# Side-chain changes in a minibinder against a nucleotidyltransferase

An arginine on a target helix stood out at this site, offering a positive charge, a long stem to pack against and an accessible backbone. The target was a nucleotidyltransferase family protein from Ligilactobacillus equi, possibly a single domain of it, and the binder had 66 residues.

Target: MSYQDDLQKLLISTPNLQEIFTILRNNSLQEAYLCAGWVRNLVWNNLNQLEPTYLQDNLDIYYKKNSETAEEHQILTTKLNTHHAKYLWDLHNLASPRPHYSKIPQGDSIQEILTKFPETCSAVGIRLQTNGQFEILAPYGLADLFELKVRPTPVFLATNSMTTFNERIKRKRWTQRWPKLKISKN

Starting binder: SDEEIARYEREIEELLAELAQLDDKLRKEIQEDYEHARAEENKEYRAEDLRQVLHAVSQAVLSKSQ

Computed backbone of the complex, before any changes:
Amino acid sequence: MSYQDDLQKLLISTPNLQEIFTILRNNSLQEAYLCAGWVRNLVWNNLNQLEPTYLQDNLDIYYKKNSETAEEHQILTTKLNTHHAKYLWDLHNLASPRPHYSKIPQGDSIQEILTKFPETCSAVGIRLQTNGQFEILAPYGLADLFELKVRPTPVFLATNSMTTFNERIKRKRWTQRWPKLKISKN
Amino acid sequence: SDEEIARYEREIEELLAELAQLDDKLRKEIQEDYEHARAEENKEYRAEDLRQVLHAVSQAVLSKSQ
Repeated sequence: MSYQDDLQKLLISTPNLQEIFTILRNNSLQEAYLCAGWVRNLVWNNLNQLEPTYLQDNLDIYYKKNSETAEEHQILTTKLNTHHAKYLWDLHNLASPRPHYSKIPQGDSIQEILTKFPETCSAVGIRLQTNGQFEILAPYGLADLFELKVRPTPVFLATNSMTTFNERIKRKRWTQRWPKLKISKN
Repeated sequence: SDEEIARYEREIEELLAELAQLDDKLRKEIQEDYEHARAEENKEYRAEDLRQVLHAVSQAVLSKSQ
């Protein structure tokens, strides 16, 4: 059984994802991807037989919509966070200019942006397809995620030191919740 | 911003007090996350962590009030 098959089964068995992608479709975001922390935490919780906590990661939603204005983006973000407050929605339109200080990587596609995330285990995106299966984007594969390995991406290391990576991971305090995580020291 | 952080802290503290009456064990767990978020030295990271704590305690109170 491959990790891709394992992830597919987990995603299909997670009712929140059906709700999330229904909300996205109803708001004309049918091509959007859910990426990073929420997906990573889902896998880590499942592997450790943990229930989701009250302190869930936000939903990092990535899409590309050239016609969306900054005002429309703000209105939609507010709408989702007030009408669907069960979730904490962060909408990232790749077609919008971002400030230099933005924490969201710059890129022309979701595939490219995923390569730039700090950890390989976080570089995962999903989208519910019309056939009921999830499209899974994982430019670094799924092995690190499923084997509980926390390693920097090569793109992160091209512009950041291992010291910077270790300080970031220490701030996250992930081993408190997932003590079996294998944090890279080098 | 400083105003945004202060608003998050005020709202979190009010909801933690309410949660204490509904489920004090859960309140203690979220209290630890709140204290960690407040201790973050980087202001932007602190605001983001507090935003997530505010969402968590809000959902906990809603869940336990039913």

All structures and outcomes here came from computation, and no affinity was measured. Each round made substitutions in the working design, the best binder up to that point.

## Round 1: L26Y, E29D, D33I

In the binder's second helix, L26 rested on target Y54, D33 lay against target L55, and E29 had no lasting partner. The trio was predicted to weaken binding sharply and was dropped. No reliable complex emerged, so blame could not be assigned.

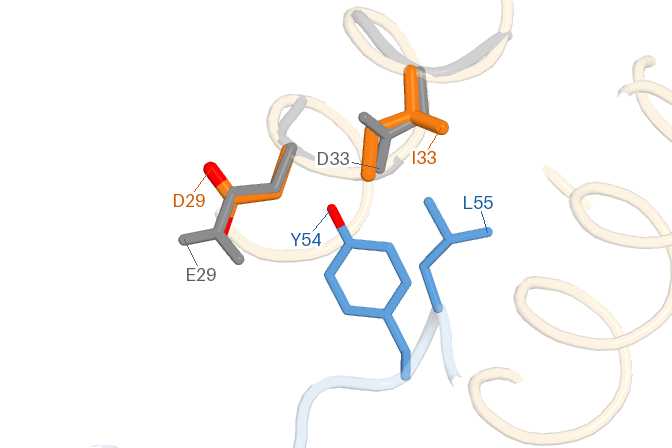
D33I and E29D overlaid on the earlier pose near target Y54 and L55, with old side chains gray, new ones orange and target residues blue. Only one of the repeated predictions is pictured each time, with dashes for its possible hydrogen bonds; a bond that most other predictions lack is treated as absent in the text.

## Round 2: R7E, H36Y, Q52H

Binder H36 hydrogen-bonded to target R173 and the R171 backbone, Q52 bonded to target N58, and R7 made no steady contact. Predicted affinity decreased, and the starting design stayed.

Y36 kept the backbone bond but lost the one to R173, while H52 merely packed against target N58 and L88. Trading hydrogen bonds for packing may have been the cost.

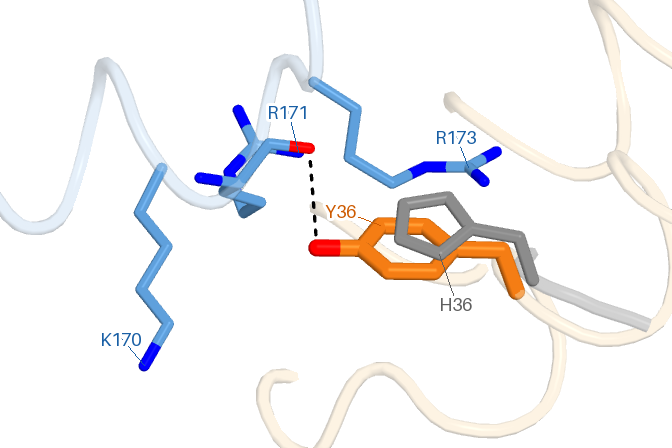
H36Y with target K170, R171 and R173.

## Round 3: D33E, Y45D, Q52R

Binder D33 touched target L55. In the third helix, Y45 leaned on target K103 and R171, and Q52 bonded to target N58. This combination was predicted to strengthen binding and became the working design.

E33, one methylene longer, kept L55 and reached target R173 for a salt bridge. D45 paired with K103, R52 lay against target L88, and binder R51 gained a hydrogen bond to the target's W89 backbone. Better pairing with the target's positive charges was a plausible explanation.

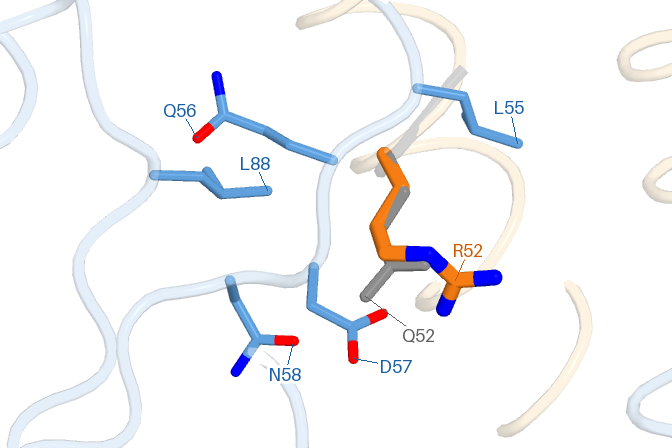
Q52R with target L55, Q56, D57, N58 and L88.

## Round 4: E33I, E40Q, D49N

Binder E33 formed a salt bridge with target R173, while E40, in a loop, and D49 both paired with target R171. The variant scored far below the working design and gave no trustworthy pose. Removing so much negative charge opposite the arginines probably hurt.

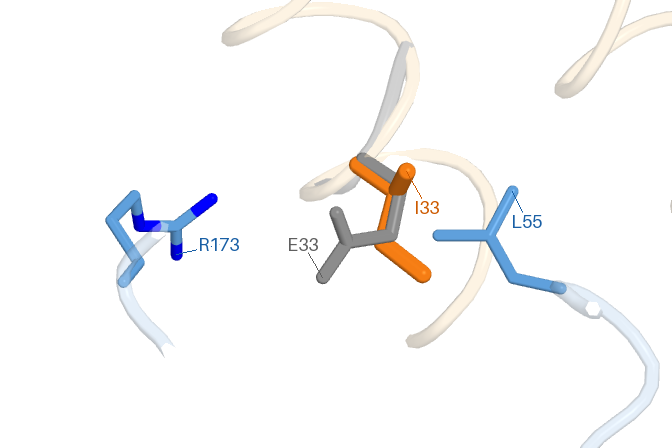
E33I overlaid on the earlier pose near target L55 and R173.

## Round 5: E40A, D45N, A56V

Binder E40 and D45 paired with target R171 and K103 respectively, and A56 nestled against target Y54 and L55. By the model, the variant was less likely to bind, so it was set aside.

A40 lost contact, N45 hydrogen-bonded to K103 and touched R171, and V56 kept both neighbors. Binder R52 picked up target D57 and N58 but approached the like-charged K172, while binder H55 lost its bond to the target's A85 backbone. Lost contacts or crowding by valine could have contributed.

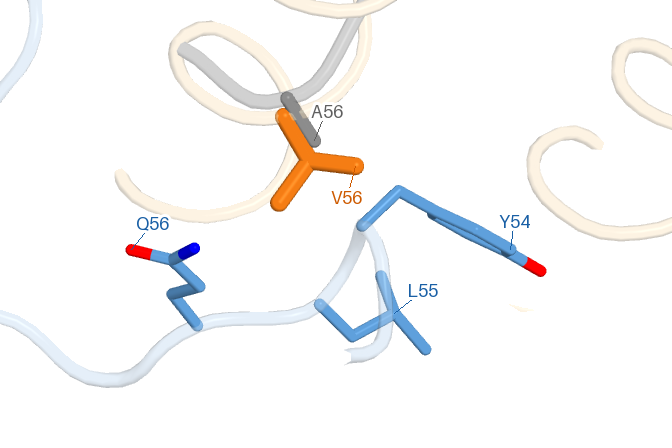
A56V with target Y54, L55 and Q56.

## Round 6: E40L, D45Y, R52Q

Binder E40 packed and paired with target R171, D45 paired with target K103, and R52 lay on target L88. The changes were predicted to be harmless but brought no gain, so the working design stood.

L40 and Y45 both packed against R171, and Q52 regained target N58. Packing on the arginine apparently could replace salt bridges here. With positions 45 and 52 back to their original residues, the result hinted that E33 mattered in round 3, although L40 complicated the comparison.

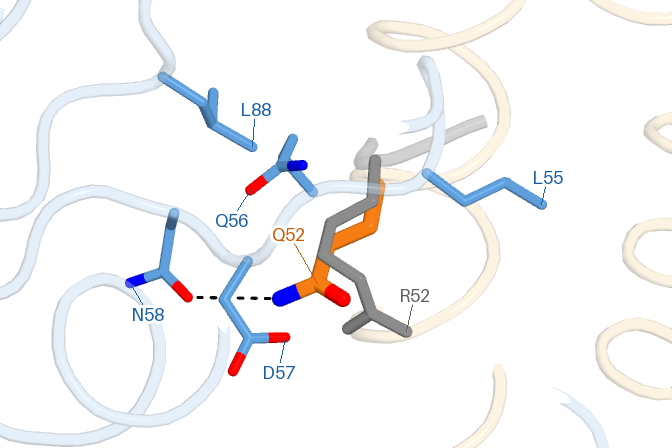
R52Q with target L55, Q56, D57, N58 and L88.

## Round 7: E33I, D45E, R52I

Binder E33 met target L55 and R173, D45 paired with target K103, and R52 covered target L88. Predicted affinity fell steeply, with no dependable pose, and nothing was kept. As in rounds 1 and 4, position 33 held isoleucine, which could not pair with R173 and was thus a recurring suspect.

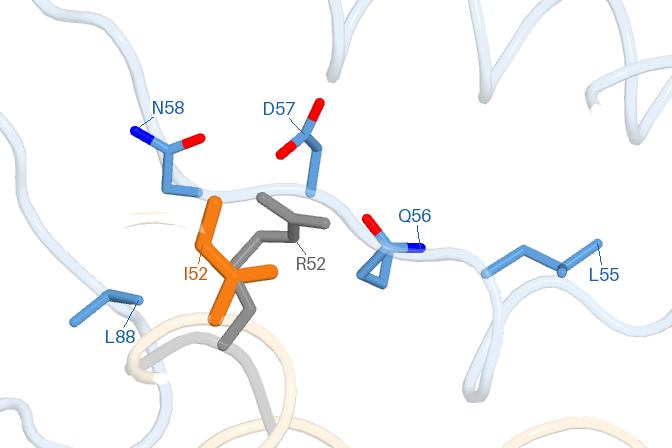
R52I with target L55, Q56, D57, N58 and L88.

## Round 8: H36Y, R51D, H55R

Binder H36 engaged target R173. R51 packed on target L88, bonded to the W89 backbone and paired with D90. Binder H55 touched target Q56, Y87 and L88 and bonded to the A85 and K86 backbones.

The set was predicted to be very harmful and was rejected. The model could not place the binder reliably. Aspartate at 51 would probably repel D90, and a flexible arginine might fit poorly where the compact histidine ring had been.

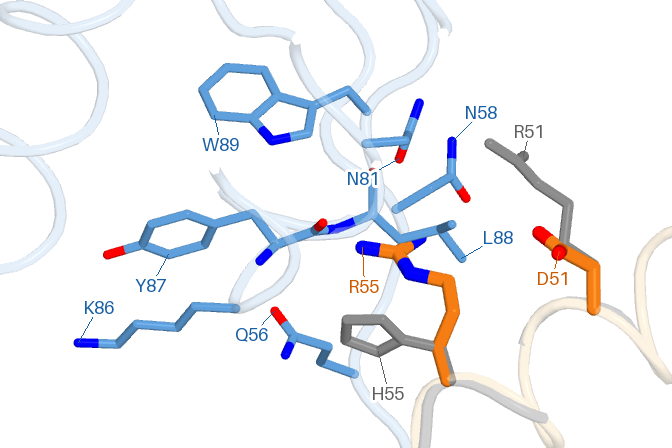
H55R and R51D overlaid on the earlier pose near target Q56, N58, N81 and K86 through W89.

## Round 9: L26F, V53Q, A60F

Binder L26 and A60 both packed against target Y54, while V53 grazed target L55. The working design scored far above this variant, whose pose was uncertain. The added rings may have crowded Y54, or glutamine may have disturbed the binder's own packing.

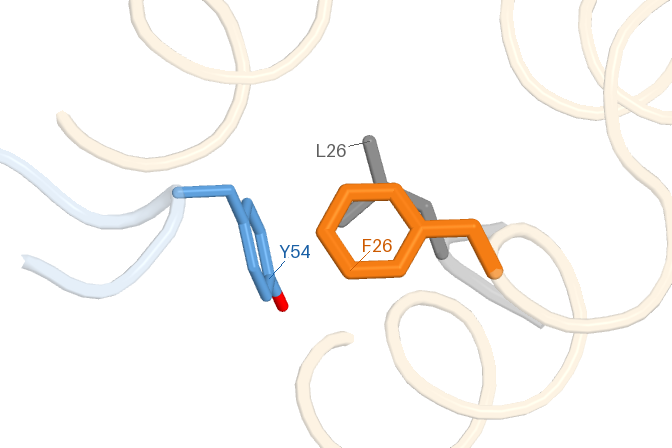
L26F with target Y54.

## Round 10: D45Q, A56P, K64M

Binder D45 paired with target K103, A56 sat against target Y54 and L55, and K64 brushed Y54. A large drop in predicted affinity ruled this set out, and no convincing complex formed. Proline, lacking a backbone NH, probably distorted the third helix where it met the target.

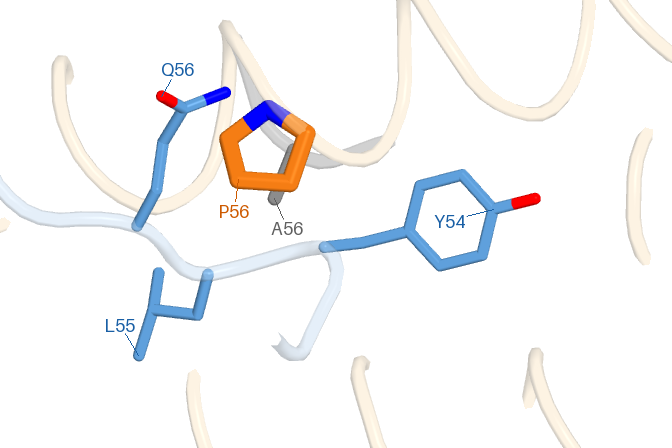
A56P overlaid on the earlier pose near target Y54, L55 and Q56.

## Round 11: E32G, E40S, A56D

Binder E32 had no steady partner, E40 held target R171, and A56 touched target Y54 and L55. These substitutions were predicted to weaken binding and were discarded.

G32 only skimmed target R173, and S40 scarcely reached R171. D56 kept Y54 but lost L55, and binder Q59 slipped off Y54. Serine was probably too short, and a carboxylate likely suited the hydrophobic patch poorly.

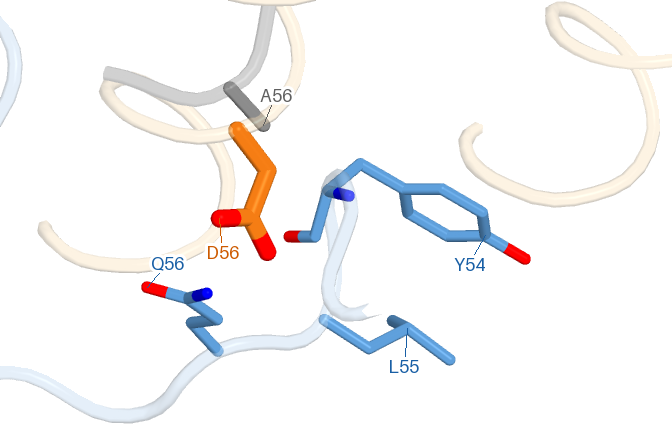
A56D with target Y54, L55 and Q56.

## Round 12: E33Q, R52T, V53I

Binder E33 contacted target L55 and R173, R52 packed on target L88, and V53 lightly touched L55. The variant was much less likely to bind, by the model, and was not adopted.

Q33 kept L55 but lost the salt bridge, T52 hardly reached target Q56 and L88, and I53 added nothing. Because glutamine resembles glutamate in shape, this suggested that charge mattered at 33, though the shortened residue 52 could have shared the blame.

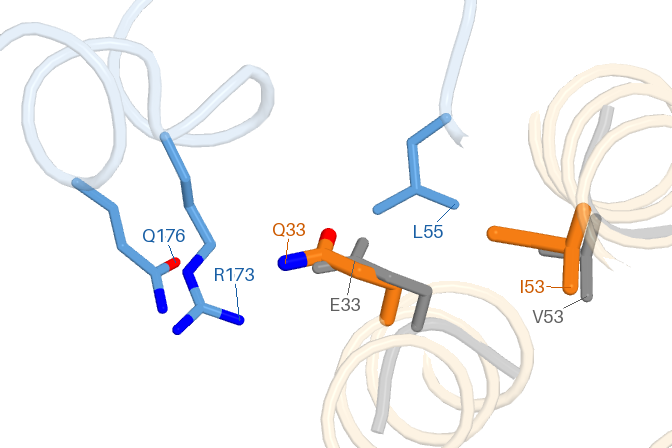
E33Q and V53I with target L55, R173 and Q176.

## Round 13: E33M, H36S, A60Y

Binder E33 and H36 both engaged target R173, and A60 lay against target Y54. Predicted affinity decreased greatly, leaving the working design in place. No pose was credible, but methionine and serine probably loosened the hold on R173, and a ring at 60 may again have been too bulky.

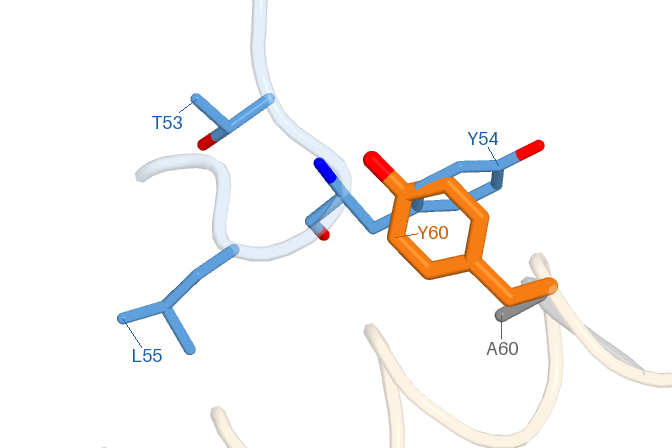
A60Y overlaid on the earlier pose near target T53, Y54 and L55.

## Round 14: E32S, D45I, E48I

Binder E32 lacked a stable contact, D45 paired with target K103, and E48 just reached that lysine. This set scored far below the working design and had no reliable pose. Losing several acids may have reduced attraction to the basic surface, but the contacts alone did not explain so large a fall.

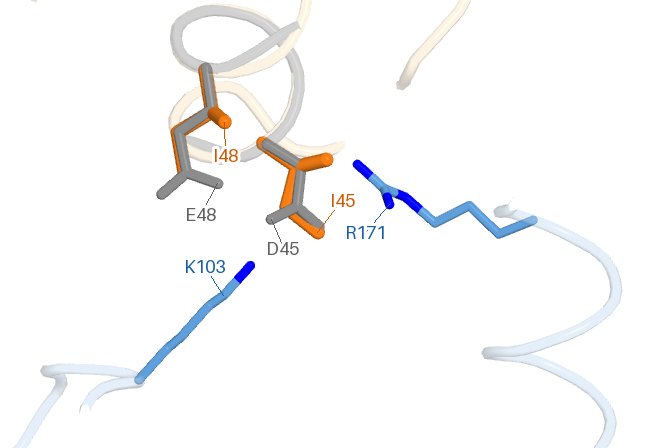
D45I and E48I overlaid on the earlier pose near target K103 and R171.

## Round 15: E40D, R51E, Q59L

Binder E40 paired with target R171 and R51 with target D90, while Q59 touched target Y54 and bonded to the A85 backbone. The model predicted much weaker binding and settled on no pose, so the set was dropped. An acid facing D90 again looked unfavorable, and leucine could not supply glutamine's hydrogen bond.

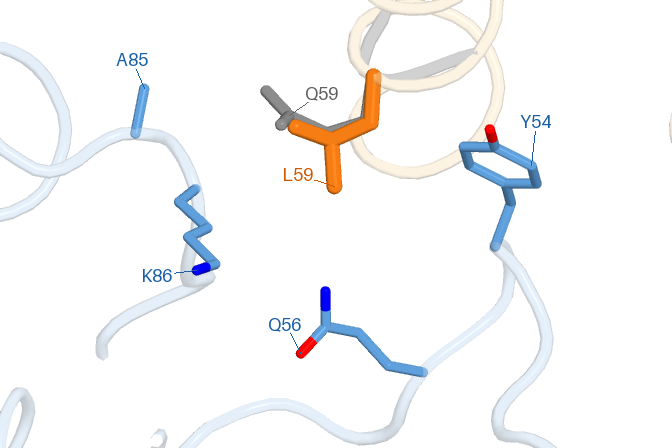
Q59L overlaid on the earlier pose near target Y54, Q56, A85 and K86.

## Round 16: I30M, E40R, S63K

Binder I30 grazed target Y54, S63 packed against and hydrogen-bonded to it, and E40 paired with target R171. These changes were predicted to be strongly harmful, and none was retained. With the pose unresolved, repulsion between R40 and R171 was one likely cause, and a long lysine beside Y54 another.

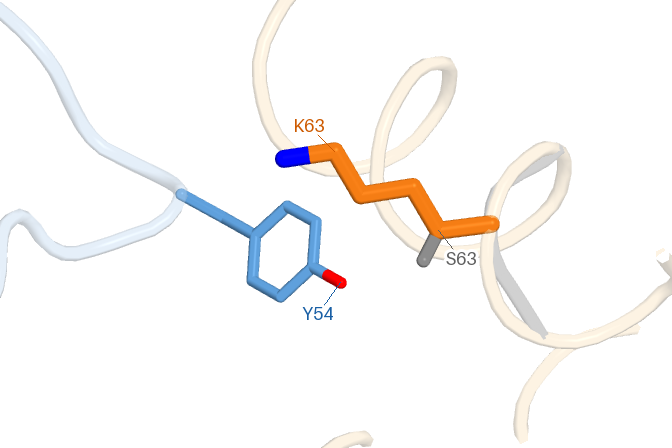
S63K overlaid on the earlier pose near target Y54.

## Round 17: S1G, E32D, E48D

Binder S1 and E32 had no steady target partners, and E48 only brushed target K103. Predicted affinity increased, and this variant became the working design.

D32 formed a salt bridge with target R173 alongside binder E33, although H36 lost its hydrogen bond to that arginine. G1 and D48 made no lasting contacts. The shorter acid at 32 perhaps held its charge in a better position, but its effect was not isolated.

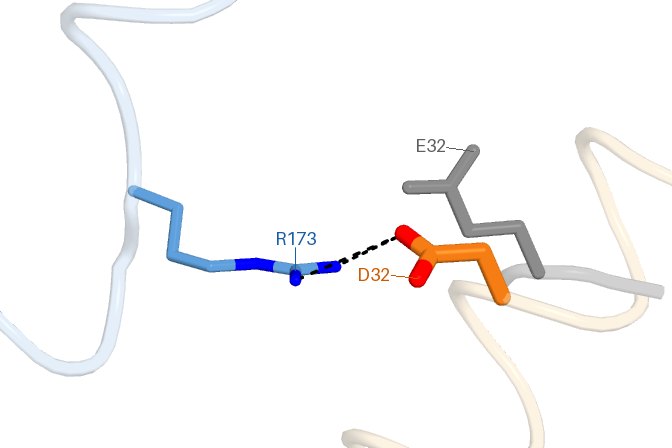
E32D with target R173.

## Round 18: D32E, D45G, R51T

Binder D32 paired with target R173, D45 paired with target K103, and R51 engaged target L88, W89 and D90. The variant scored far below the working design, which was retained.

E32 and G45 lost contact, and T51 kept only the packing on L88. The missing salt bridges and backbone bond probably explained the decline, perhaps along with glycine loosening the helix.

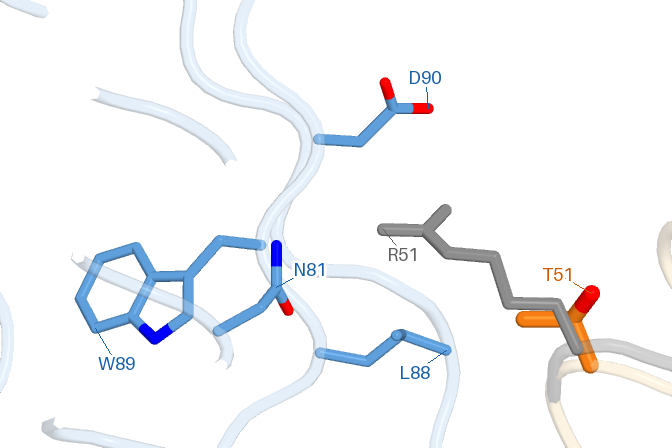
R51T with target N81, L88, W89 and D90.

## The resulting design and the target's preferences

The best design came from round 17 and carried S1G, E32D, D33E, Y45D, E48D and Q52R. It scored far above the starting binder, with a confidently predicted interface.

Final binder: GDEEIARYEREIEELLAELAQLDDKLRKEIQDEYEHARAEENKEDRADDLRRVLHAVSQAVLSKSQ

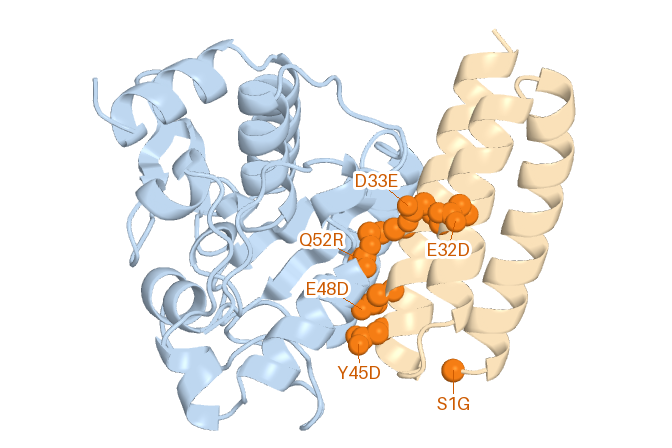
The final complex, with the target pale blue, the binder pale orange and side chains changed from the start as orange spheres.

Since substitutions always came in groups, the preferences at single positions remained inferences. Opposite the target's basic patch, the predictions favored binder D32 and E33 for R173, with H36 packing there and bonding to the R171 backbone. Every variant lacking an acid at 33 scored far lower. Positions 40 and 45 were more flexible, accepting either acids paired with target R171 and K103 or leucine and tyrosine packed on R171.

Along the target's A85 to D90 stretch, the predictions favored binder R51 for its charge and reach, and H55 and Q59 for backbone hydrogen bonds. Arginine or glutamine could serve at 52. Around target Y54 and L55, they favored binder L26 with small residues at A56, A60 and S63. The changes to avoid, by the model, were acids facing target D90, positive charge facing target R171, added bulk beside target Y54 and proline within the binder's third helix.